Q: What is the target, and where is its site?

A: It is a sex pilus assembly and synthesis protein from Vibrio. The site is a patch of strands and neighbouring loops, approached by an 87-residue minibinder. Every structure and every effect on binding here is computed, not measured.

Q: The target sequence is: MKKTLLISGFLISSLGLAAPSYAVNEKDCAIWLCLPQGFPSGCGDAKSAFKDRLKKFKPPLPDFGQCIVKDAPIQGATMTSRETPAARMQDGSFIDGQKCVRYVDSGGQDHQLIWEPKGCVSTWYFTETFMDGQKYGNKYYYQR

The starting binder is: GIREYLLSMDKEGEVHSFDANGNPAEVSPESRAVARRIFMEAREKGLSEEEVEELIERYAPLVPKIVKIEPGFIGKGKLVFSVYEEQ

Backbone model:
């Protein structure tokens, strides 16, 4: 059983109680404007909010519907996003669509950590955004 | 803090766990049981990557100390996990 908190409905007497949660988080919603441009000058608050979401294991972007009221990039449009892993390679390149997986080979030498694909050093991610189903802005790569 | 464990299951169905440096380390019994359940189901049914992720979302919340289970898909059909536990 899932419960969306409805405003109690009988509230005129309950001043100051609740603001809708999605009207409050402007810094998170600004990520929709800033990420596709690579967080240019003026996007410092959005970038900080983005990094905080990653640190807390949240999606990189908030639900777009919660942002329509205030900071939508284009009014009347629908935006979506997709986060995709990318293996960061020793030469600084990325292999999109793959993680850099660490594991111990059970048939190998004790304590031998293996990275797959060969030559990878870490898993990065990138986010793409879409406006009405069309690619919008640029991919943005980051670590979690 | 949060500690990472690297888990795999051998052909006999035994789960092996290691710390982030590849040294043997015991993940909690609860996390081991969840991981083993997912490993077994994935092997028995030939689950896709998306189906494994769905099982993770279903079972990981049953163990409060699990922060995240990150699956790793290696080669053709080998599944491993990174299990992040709150201490």
């Amino acid at each position: 059983m899932k419960k969306t908190l409805l405003i109690s409905g009988f509230l005129i007497s309950s001043l100051g109680l609740a603001a809708p949660s999605y009207a409050v988080n402007e810094k998170d919603c600004a990520i929709w404007l800033c990420l596709p441009q690579g967080f240019p000058s003026g996007c410092g608050d959005a970038k900080s909010a983005f990094k905080d979401r990653l640190k807390k294991f949240k999606p990189p972007l908030p639900d777009f519907g919660q942002c329509i009221v205030k900071d939508a990039p284009i009014q009347g449009a629908t935006m979506t996003s997709r986060e995709t892993p990318a293996a960061r390679m020793q030469d600084g390149s990325f292999i999109d669509g793959q993680k850099c997986v660490r594991y111990v080979d059970s048939g190998g030498q004790d304590h031998q950590l293996i990275w797959e694909p060969k030559g990878c050093v870490s898993t990065w991610y990138f986010t793409e955004t879409f406006m009405d189903g069309q690619k919008y802005g640029n991919k943005y790569y980051y670590q979690r | 803090g949060i500690r990472e464990y690297l888990l795999s299951m051998d052909k006999e169905g035994e789960v092996h766990s290691f710390d982030a440096n590849g040294n043997p380390a015991e993940v909690s019994p609860e996390s081991r049981a969840v991981a083993r359940r997912i490993f077994m189901e994935a092997r028995e049914k030939g689950l896709s990557e998306e189906e494994v992720e769905e099982l993770i979302e279903r079972y990981a919340p049953l163990v409060p100390k699990i922060v995240k289970i990150e699956p790793g898909f290696i080669g053709k059909g080998k599944l491993v996990f990174s299990v992040y536990e709150e201490q």

How do they meet?

A: In the model, binder Glu4 and Glu70 form salt bridges with target Arg102 and Lys99, respectively. Binder Ile74, Lys78 and Val80 rest on target Tyr103, and binder Phe18 on target Val104. Each trial edits the working design, meaning the best binder so far.

Q: Say we put E4Y+V67L+P71E into the binder. Gain, loss, or no real change in predicted binding?

A: A large predicted loss, with no reliable pose. Tyrosine lacks the charge that pairs binder Glu4 with target Arg102. Binder Pro71 had a backbone hydrogen bond to target Lys99, while Val67 had no lasting contact. The edits' effects cannot be separated.

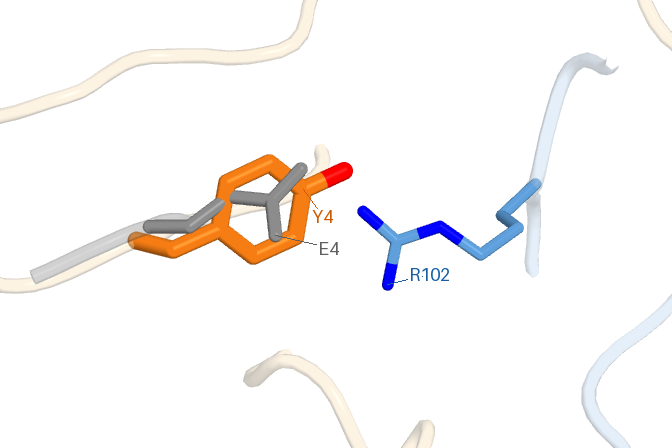
E4Y near target Arg102, with the old side chain gray, the new one orange and target residues blue. Each close-up shows one of several predicted models, with close polar atoms joined by dashes; the text counts only contacts that most of the models share.

Q: Might G22L be expected to bind more poorly?

A: Yes, far poorer binding is expected, and the model cannot place the binder confidently. Binder Gly22 sits in a loop that grazes target Val104, His111 and Leu113. Leucine may crowd that spot, or the loop may need glycine's backbone freedom.

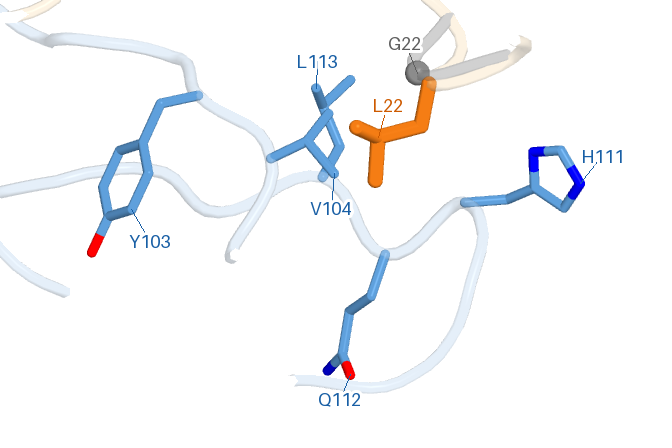
G22L beside target Val104, His111 and Leu113.

Q: Is K68R favourable for binding?

A: It is predicted to be neutral. Lysine on the binder's third strand only brushes target Phe57, whereas arginine lies against the ring, and binder Gly75 gains a backbone hydrogen bond to target Glu116. These contacts bring no clear benefit, so the starting binder remains the working design.

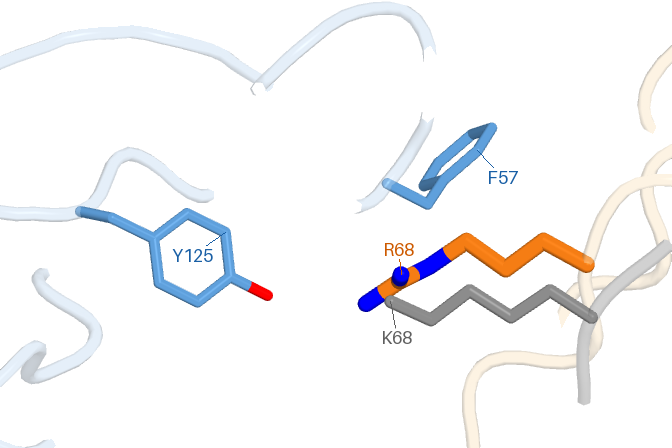
K68R with target Phe57 and Tyr125.

Q: Say we introduce E4R+A20E+E70K. Gain, loss, or no change?

A: A large predicted loss, without a dependable pose. Binder Glu4 and Glu70 both turn positive, so they would plausibly repel their former partners, target Arg102 and Lys99. The binder's loop residue Ala20 had only skimmed target Arg102 and Leu113.

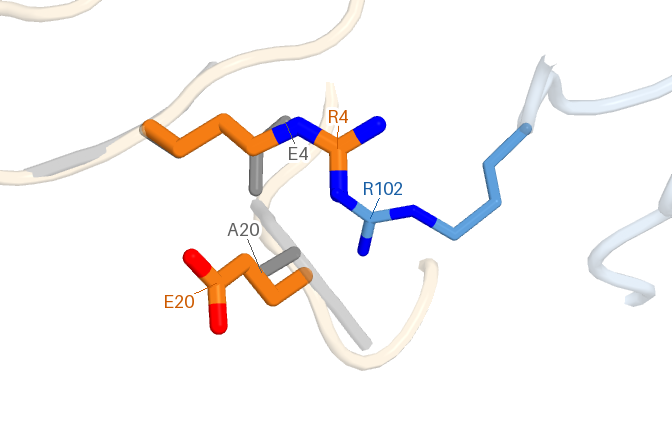
E4R and A20E near target Arg102.

Q: Might E4F+G22Q+P24N bind more poorly?

A: Yes, much more poorly by prediction, and no convincing complex emerges. Phenylalanine cannot keep the salt bridge to target Arg102. The binder's loop also loses its glycine, along with the proline that leaned on target His111.

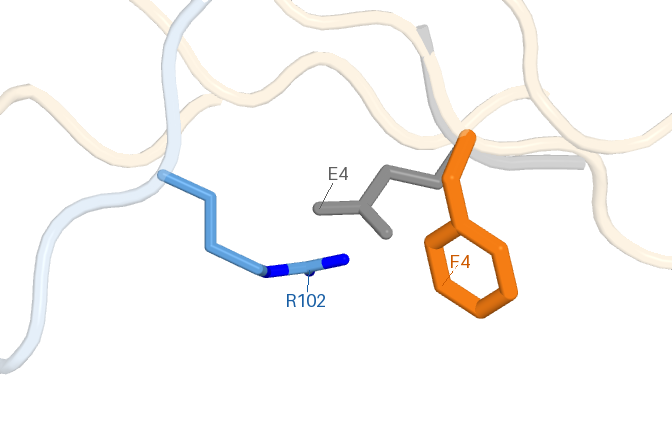
E4F near target Arg102.

Q: Is I2L+P24K+P71K a favourable change?

A: No, it is predicted to be unfavourable, and the binder docks differently. Position 2, previously free, makes a backbone-to-backbone hydrogen bond with target Phe57. Binder Lys24 gives up the contact with target His111, and Lys71 just grazes target Gly9 instead of bonding to target Lys99. The prolines may have helped hold the original arrangement.

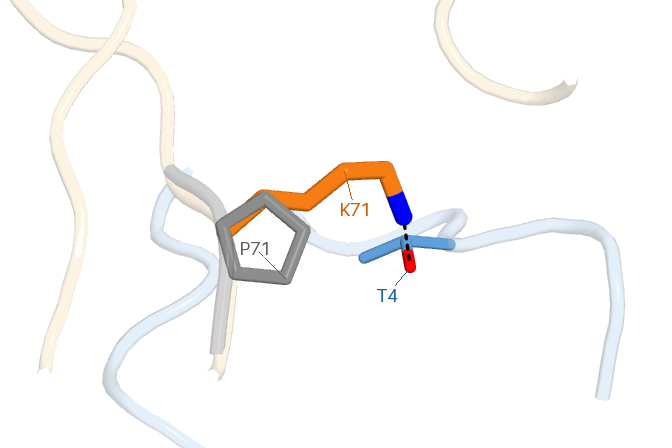
P71K with target Thr4.

Q: Say we build in F18Y+E57P+G75S. Gain, loss, or no change?

A: A predicted gain, and this becomes the working design. Binder Tyr18 keeps phenylalanine's contact with target Val104 and adds target His111. Serine brings a hydroxyl to a previously unengaged loop position, and bonds to target Glu116 through both backbone and side chain.

Binder Pro57, in the second helix, barely reaches target Phe57, but nearby Ala60 and Pro61 now settle on that ring. Binder Tyr84 gains a hydrogen bond to target Arg102. Meanwhile binder Glu70 loses its bridge to target Lys99, and binder Ile74 leaves target Val101. No single edit can take the credit.

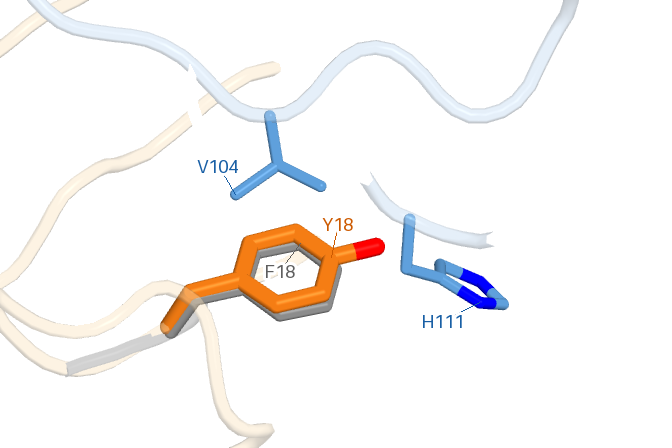
F18Y with target Val104 and His111.

Q: Might L6Y+E70H+Y84Q weaken binding?

A: Yes, far weaker binding is expected, with no trustworthy pose. Binder Leu6 lay against target Arg102 and binder Tyr84 hydrogen-bonded to it, so the arginine's surroundings change considerably. Binder Glu70 was only brushing target Thr123.

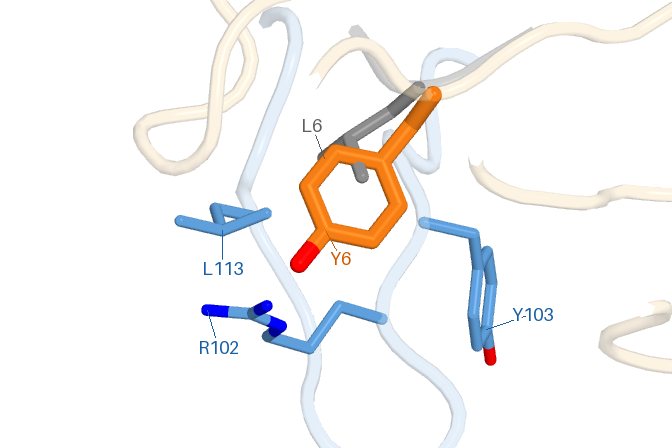
L6Y near target Arg102, Tyr103 and Leu113.

Q: Is E4H+E53N+K68R favourable?

A: No, it is predicted to be strongly unfavourable, and the placement is uncertain. Binder Glu4 paired with target Arg102, and the helix residue Glu53 with target Lys99. Losing those charges seems a likelier cause than K68R, which was neutral alone in the starting binder.

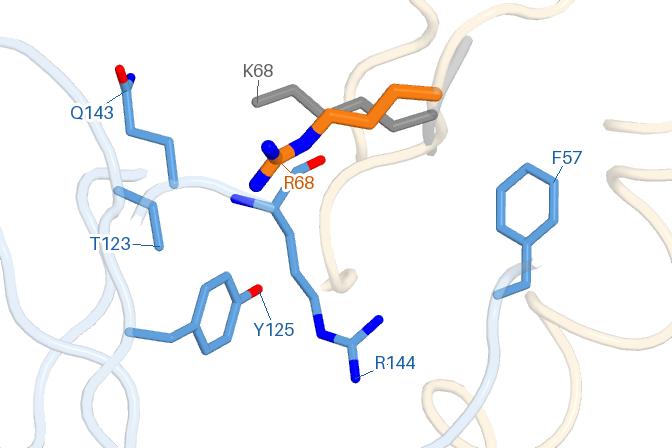
K68R near target Phe57, Thr123 and Arg144.

Q: Say we make L6Y+A20S+P57A. Gain, loss, or no change?

A: A large predicted loss, with a shifted pose. Binder Tyr6 keeps leucine's packing on target Arg102, hydrogen-bonds to it and reaches target Leu113. Binder Ser20 skims that leucine as alanine did, while binder Ala57 loses a faint touch on target Phe57. These contacts do not explain so large a drop.

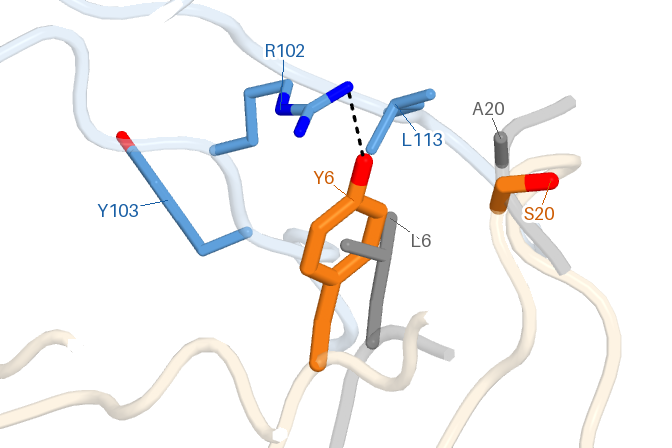
L6Y and A20S with target Arg102, Tyr103 and Leu113.

Q: Might Y18E+E53L+I74P bind more poorly?

A: Yes, much poorer binding is expected, and no pose is credible. The binder loses its ring against target Val104 and His111, and an acid paired with target Lys99. Proline, which lacks a backbone NH, may also distort the strand where binder Ile74 met target Tyr103.

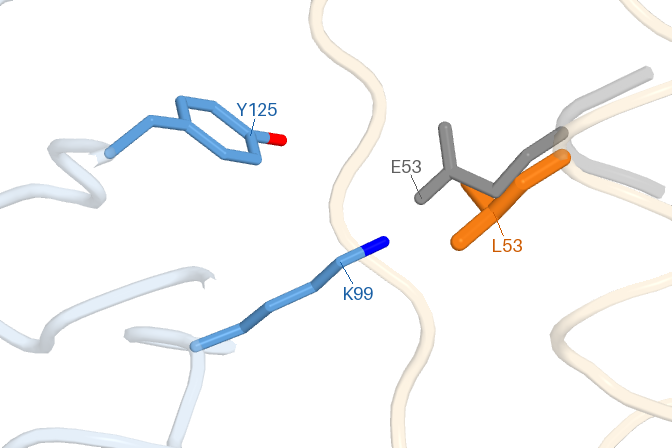
E53L near target Lys99 and Tyr125.

Q: Is E49P+E53T+V80A favourable?

A: No, the prediction is strongly unfavourable, with no settled pose. Binder Glu49 and Glu53 both reached from the helix to bridge target Lys99, and neither replacement is charged. Proline may also strain the helix, and alanine offers target Tyr103 less surface than binder Val80 did.

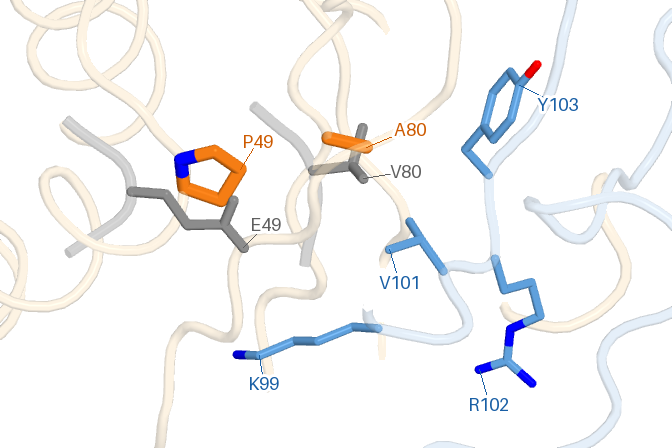
V80A and E49P near target Lys99 and Tyr103.

Q: Say we introduce E4Q+G22N+Y84F. Gain, loss, or no change?

A: A large predicted loss, and the docking is unreliable. The edits look mild, but they remove the charge and the hydroxyl that engaged target Arg102. Asparagine also adds bulk to the binder's loop near target Val104, His111 and Leu113.

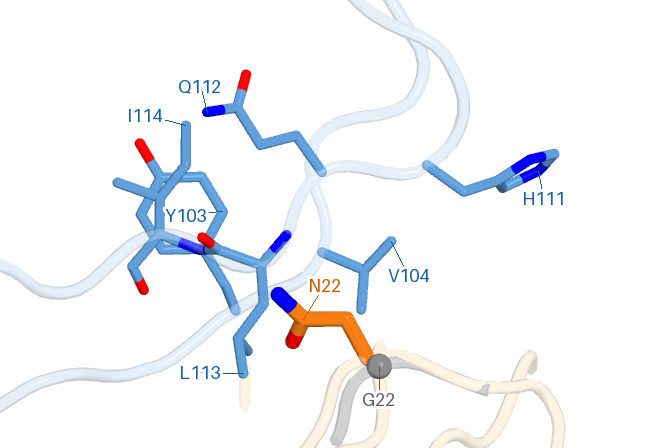
G22N beside target Val104, His111 and Leu113.

Q: Might K68R+F81L+S82N bind more poorly?

A: No, it is expected to bind better, and it becomes the working design. Binder Arg68 rests against target Arg144, which lysine only grazed. On the fourth strand, binder Asn82 reaches the backbone of target Arg102 with a hydrogen bond that serine did not make. Position 81 has no lasting target contact either way.

Elsewhere, binder Leu6 meets target Tyr103, while binder Glu70 regains its bridge to target Lys99 and packs against target Thr123. The asparagine is a plausible contributor, but no trial isolates it.

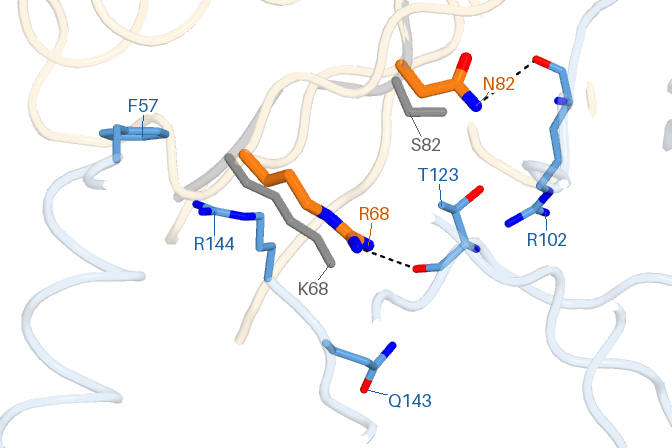
K68R and S82N with target Arg102, Thr123 and Arg144.

Q: Is E4A+E70K+V80Q favourable?

A: No, it is predicted to be very unfavourable, leaving no dependable pose. Alanine drops the bridge to target Arg102. Lysine reverses the charge of binder Glu70, which bridged target Lys99 and hydrogen-bonded to target Tyr125. Glutamine puts a polar group where binder Val80 met target Tyr103.

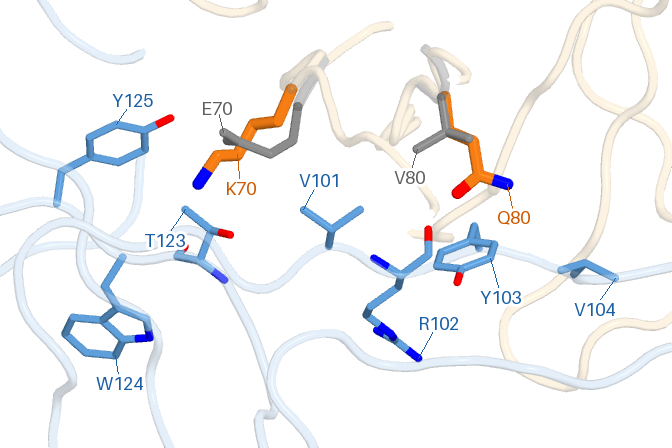
E70K and V80Q near target Tyr103, Thr123 and Tyr125.

Q: Say we make A60I+E70K+I74L. Gain, loss, or no change?

A: A large predicted loss, with the binder's position unresolved. The charge reversal facing target Lys99 is a likely culprit. However, isoleucine could also crowd target Phe57 where binder Ala60 fitted, and leucine reshapes the contact with target Tyr103.

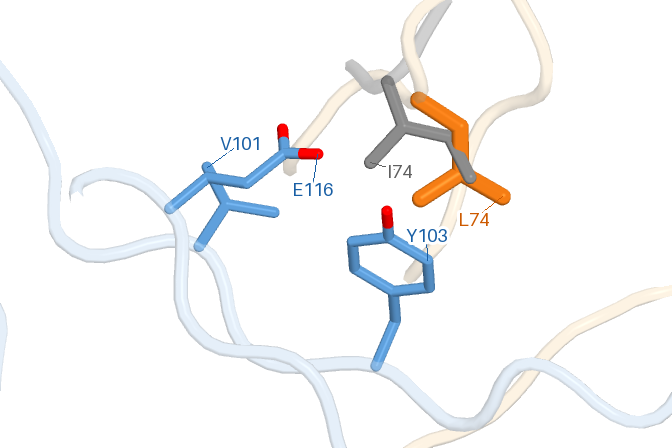
I74L near target Val101, Tyr103 and Glu116.

Q: Might I74T weaken binding?

A: No, better binding is expected, and the edit joins the working design. Threonine still lies against target Tyr103. Binder Glu49 gains packing on target Lys99, while binder Arg68 loses its packing on target Arg144. Threonine keeps isoleucine's strand-friendly branching but is smaller and more polar, which may suit a spot near target Glu116. The contacts alone do not settle the reason.

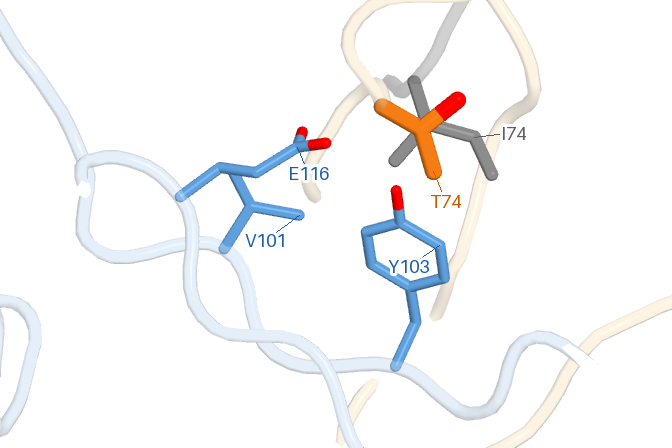
I74T with target Val101, Tyr103 and Glu116.

Q: Is P57F+I66L+T74W favourable?

A: No, it is predicted to be strongly unfavourable. Binder Phe57 does pack against target Phe57, and binder Trp74 covers target Val101 as well as Tyr103. Position 66 still only skims target Phe57. Yet binder Leu6 leaves target Tyr103, and hydrogen bonds disappear between binder Ala20 and target Arg102, and between binder Arg68 and target Thr123. The larger rings may be wedging the surfaces apart.

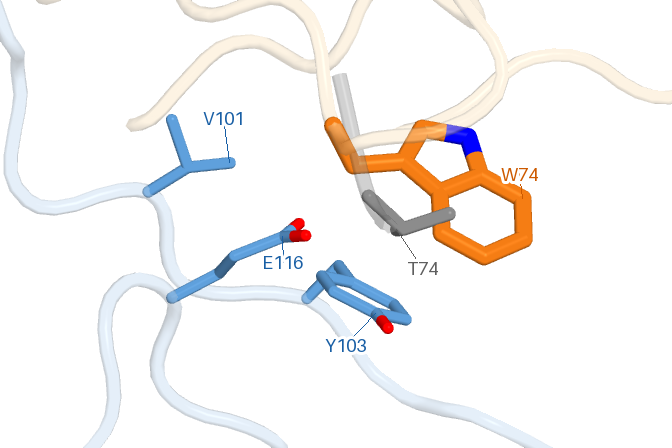
T74W with target Val101, Tyr103 and Glu116.

Q: Say we introduce G72I. Gain, loss, or no change?

A: A large predicted loss. Isoleucine presses on target Val101, which the third-strand glycine barely reached. But binder Glu49 stops packing on target Lys99, and binder Glu70 loses both its bridge to that lysine and its packing on target Tyr125. Added bulk here probably displaces more valuable neighbouring contacts.

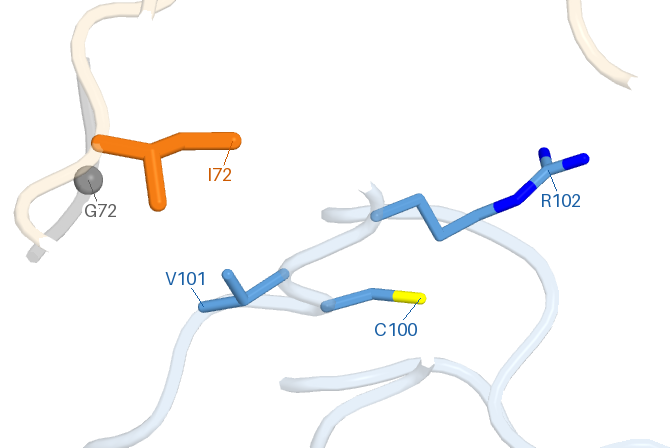
G72I with target Cys100, Val101 and Arg102.

Q: Which design is best overall?

A: The one carrying F18Y+E57P+K68R+I74T+G75S+F81L+S82N. It is predicted to bind far better than the starting binder, with a confidently modelled interface.

Its sequence is: GIREYLLSMDKEGEVHSYDANGNPAEVSPESRAVARRIFMEAREKGLSEEEVEELIPRYAPLVPKIVRIEPGFTSKGKLVLNVYEEQ

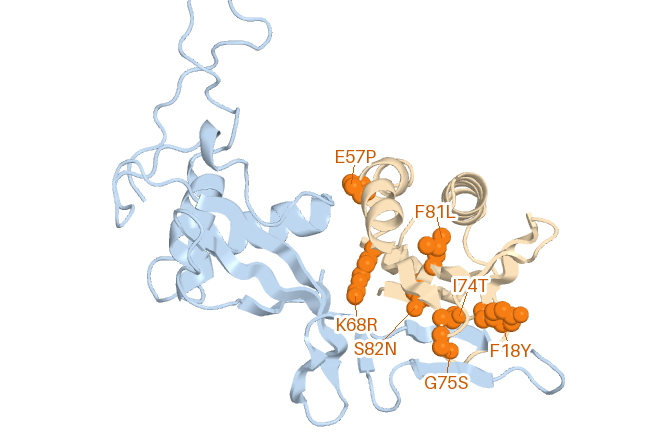
The final complex, with the target pale blue, the binder pale orange and the changed side chains as orange spheres.

Q: What does this target want from a binder?

A: The predictions favour acids facing its positive residues: binder Glu4 for target Arg102, and binder Glu49, Glu53 and Glu70 for target Lys99. Every variant replacing one of these fares far worse, though always alongside other edits.

They also favour modest side chains against the target's rings. Binder Leu6, Thr74 and Val80 meet target Tyr103, and binder Ala60 and Pro61 meet target Phe57. An aromatic residue fits at binder position 18, over target Val104.

Hydrogen bonds complete the modelled interface. Binder Ser75 engages target Glu116, and binder Glu70 engages target Tyr125. Binder Asn82 and Arg68 reach the backbone of target Arg102 and Thr123, respectively, while the backbone of binder Ala20 and Pro71 bonds to target Arg102 and Lys99.

The predictions argue against neutralising or reversing the acids, and against adding bulk at binder Gly22 or Gly72, where a single edit is enough for a large loss. Big rings at binder positions 6, 57 and 74 are also suspect, though they appear only in combinations. A new contact seems worthwhile only when the surrounding interface can accommodate it.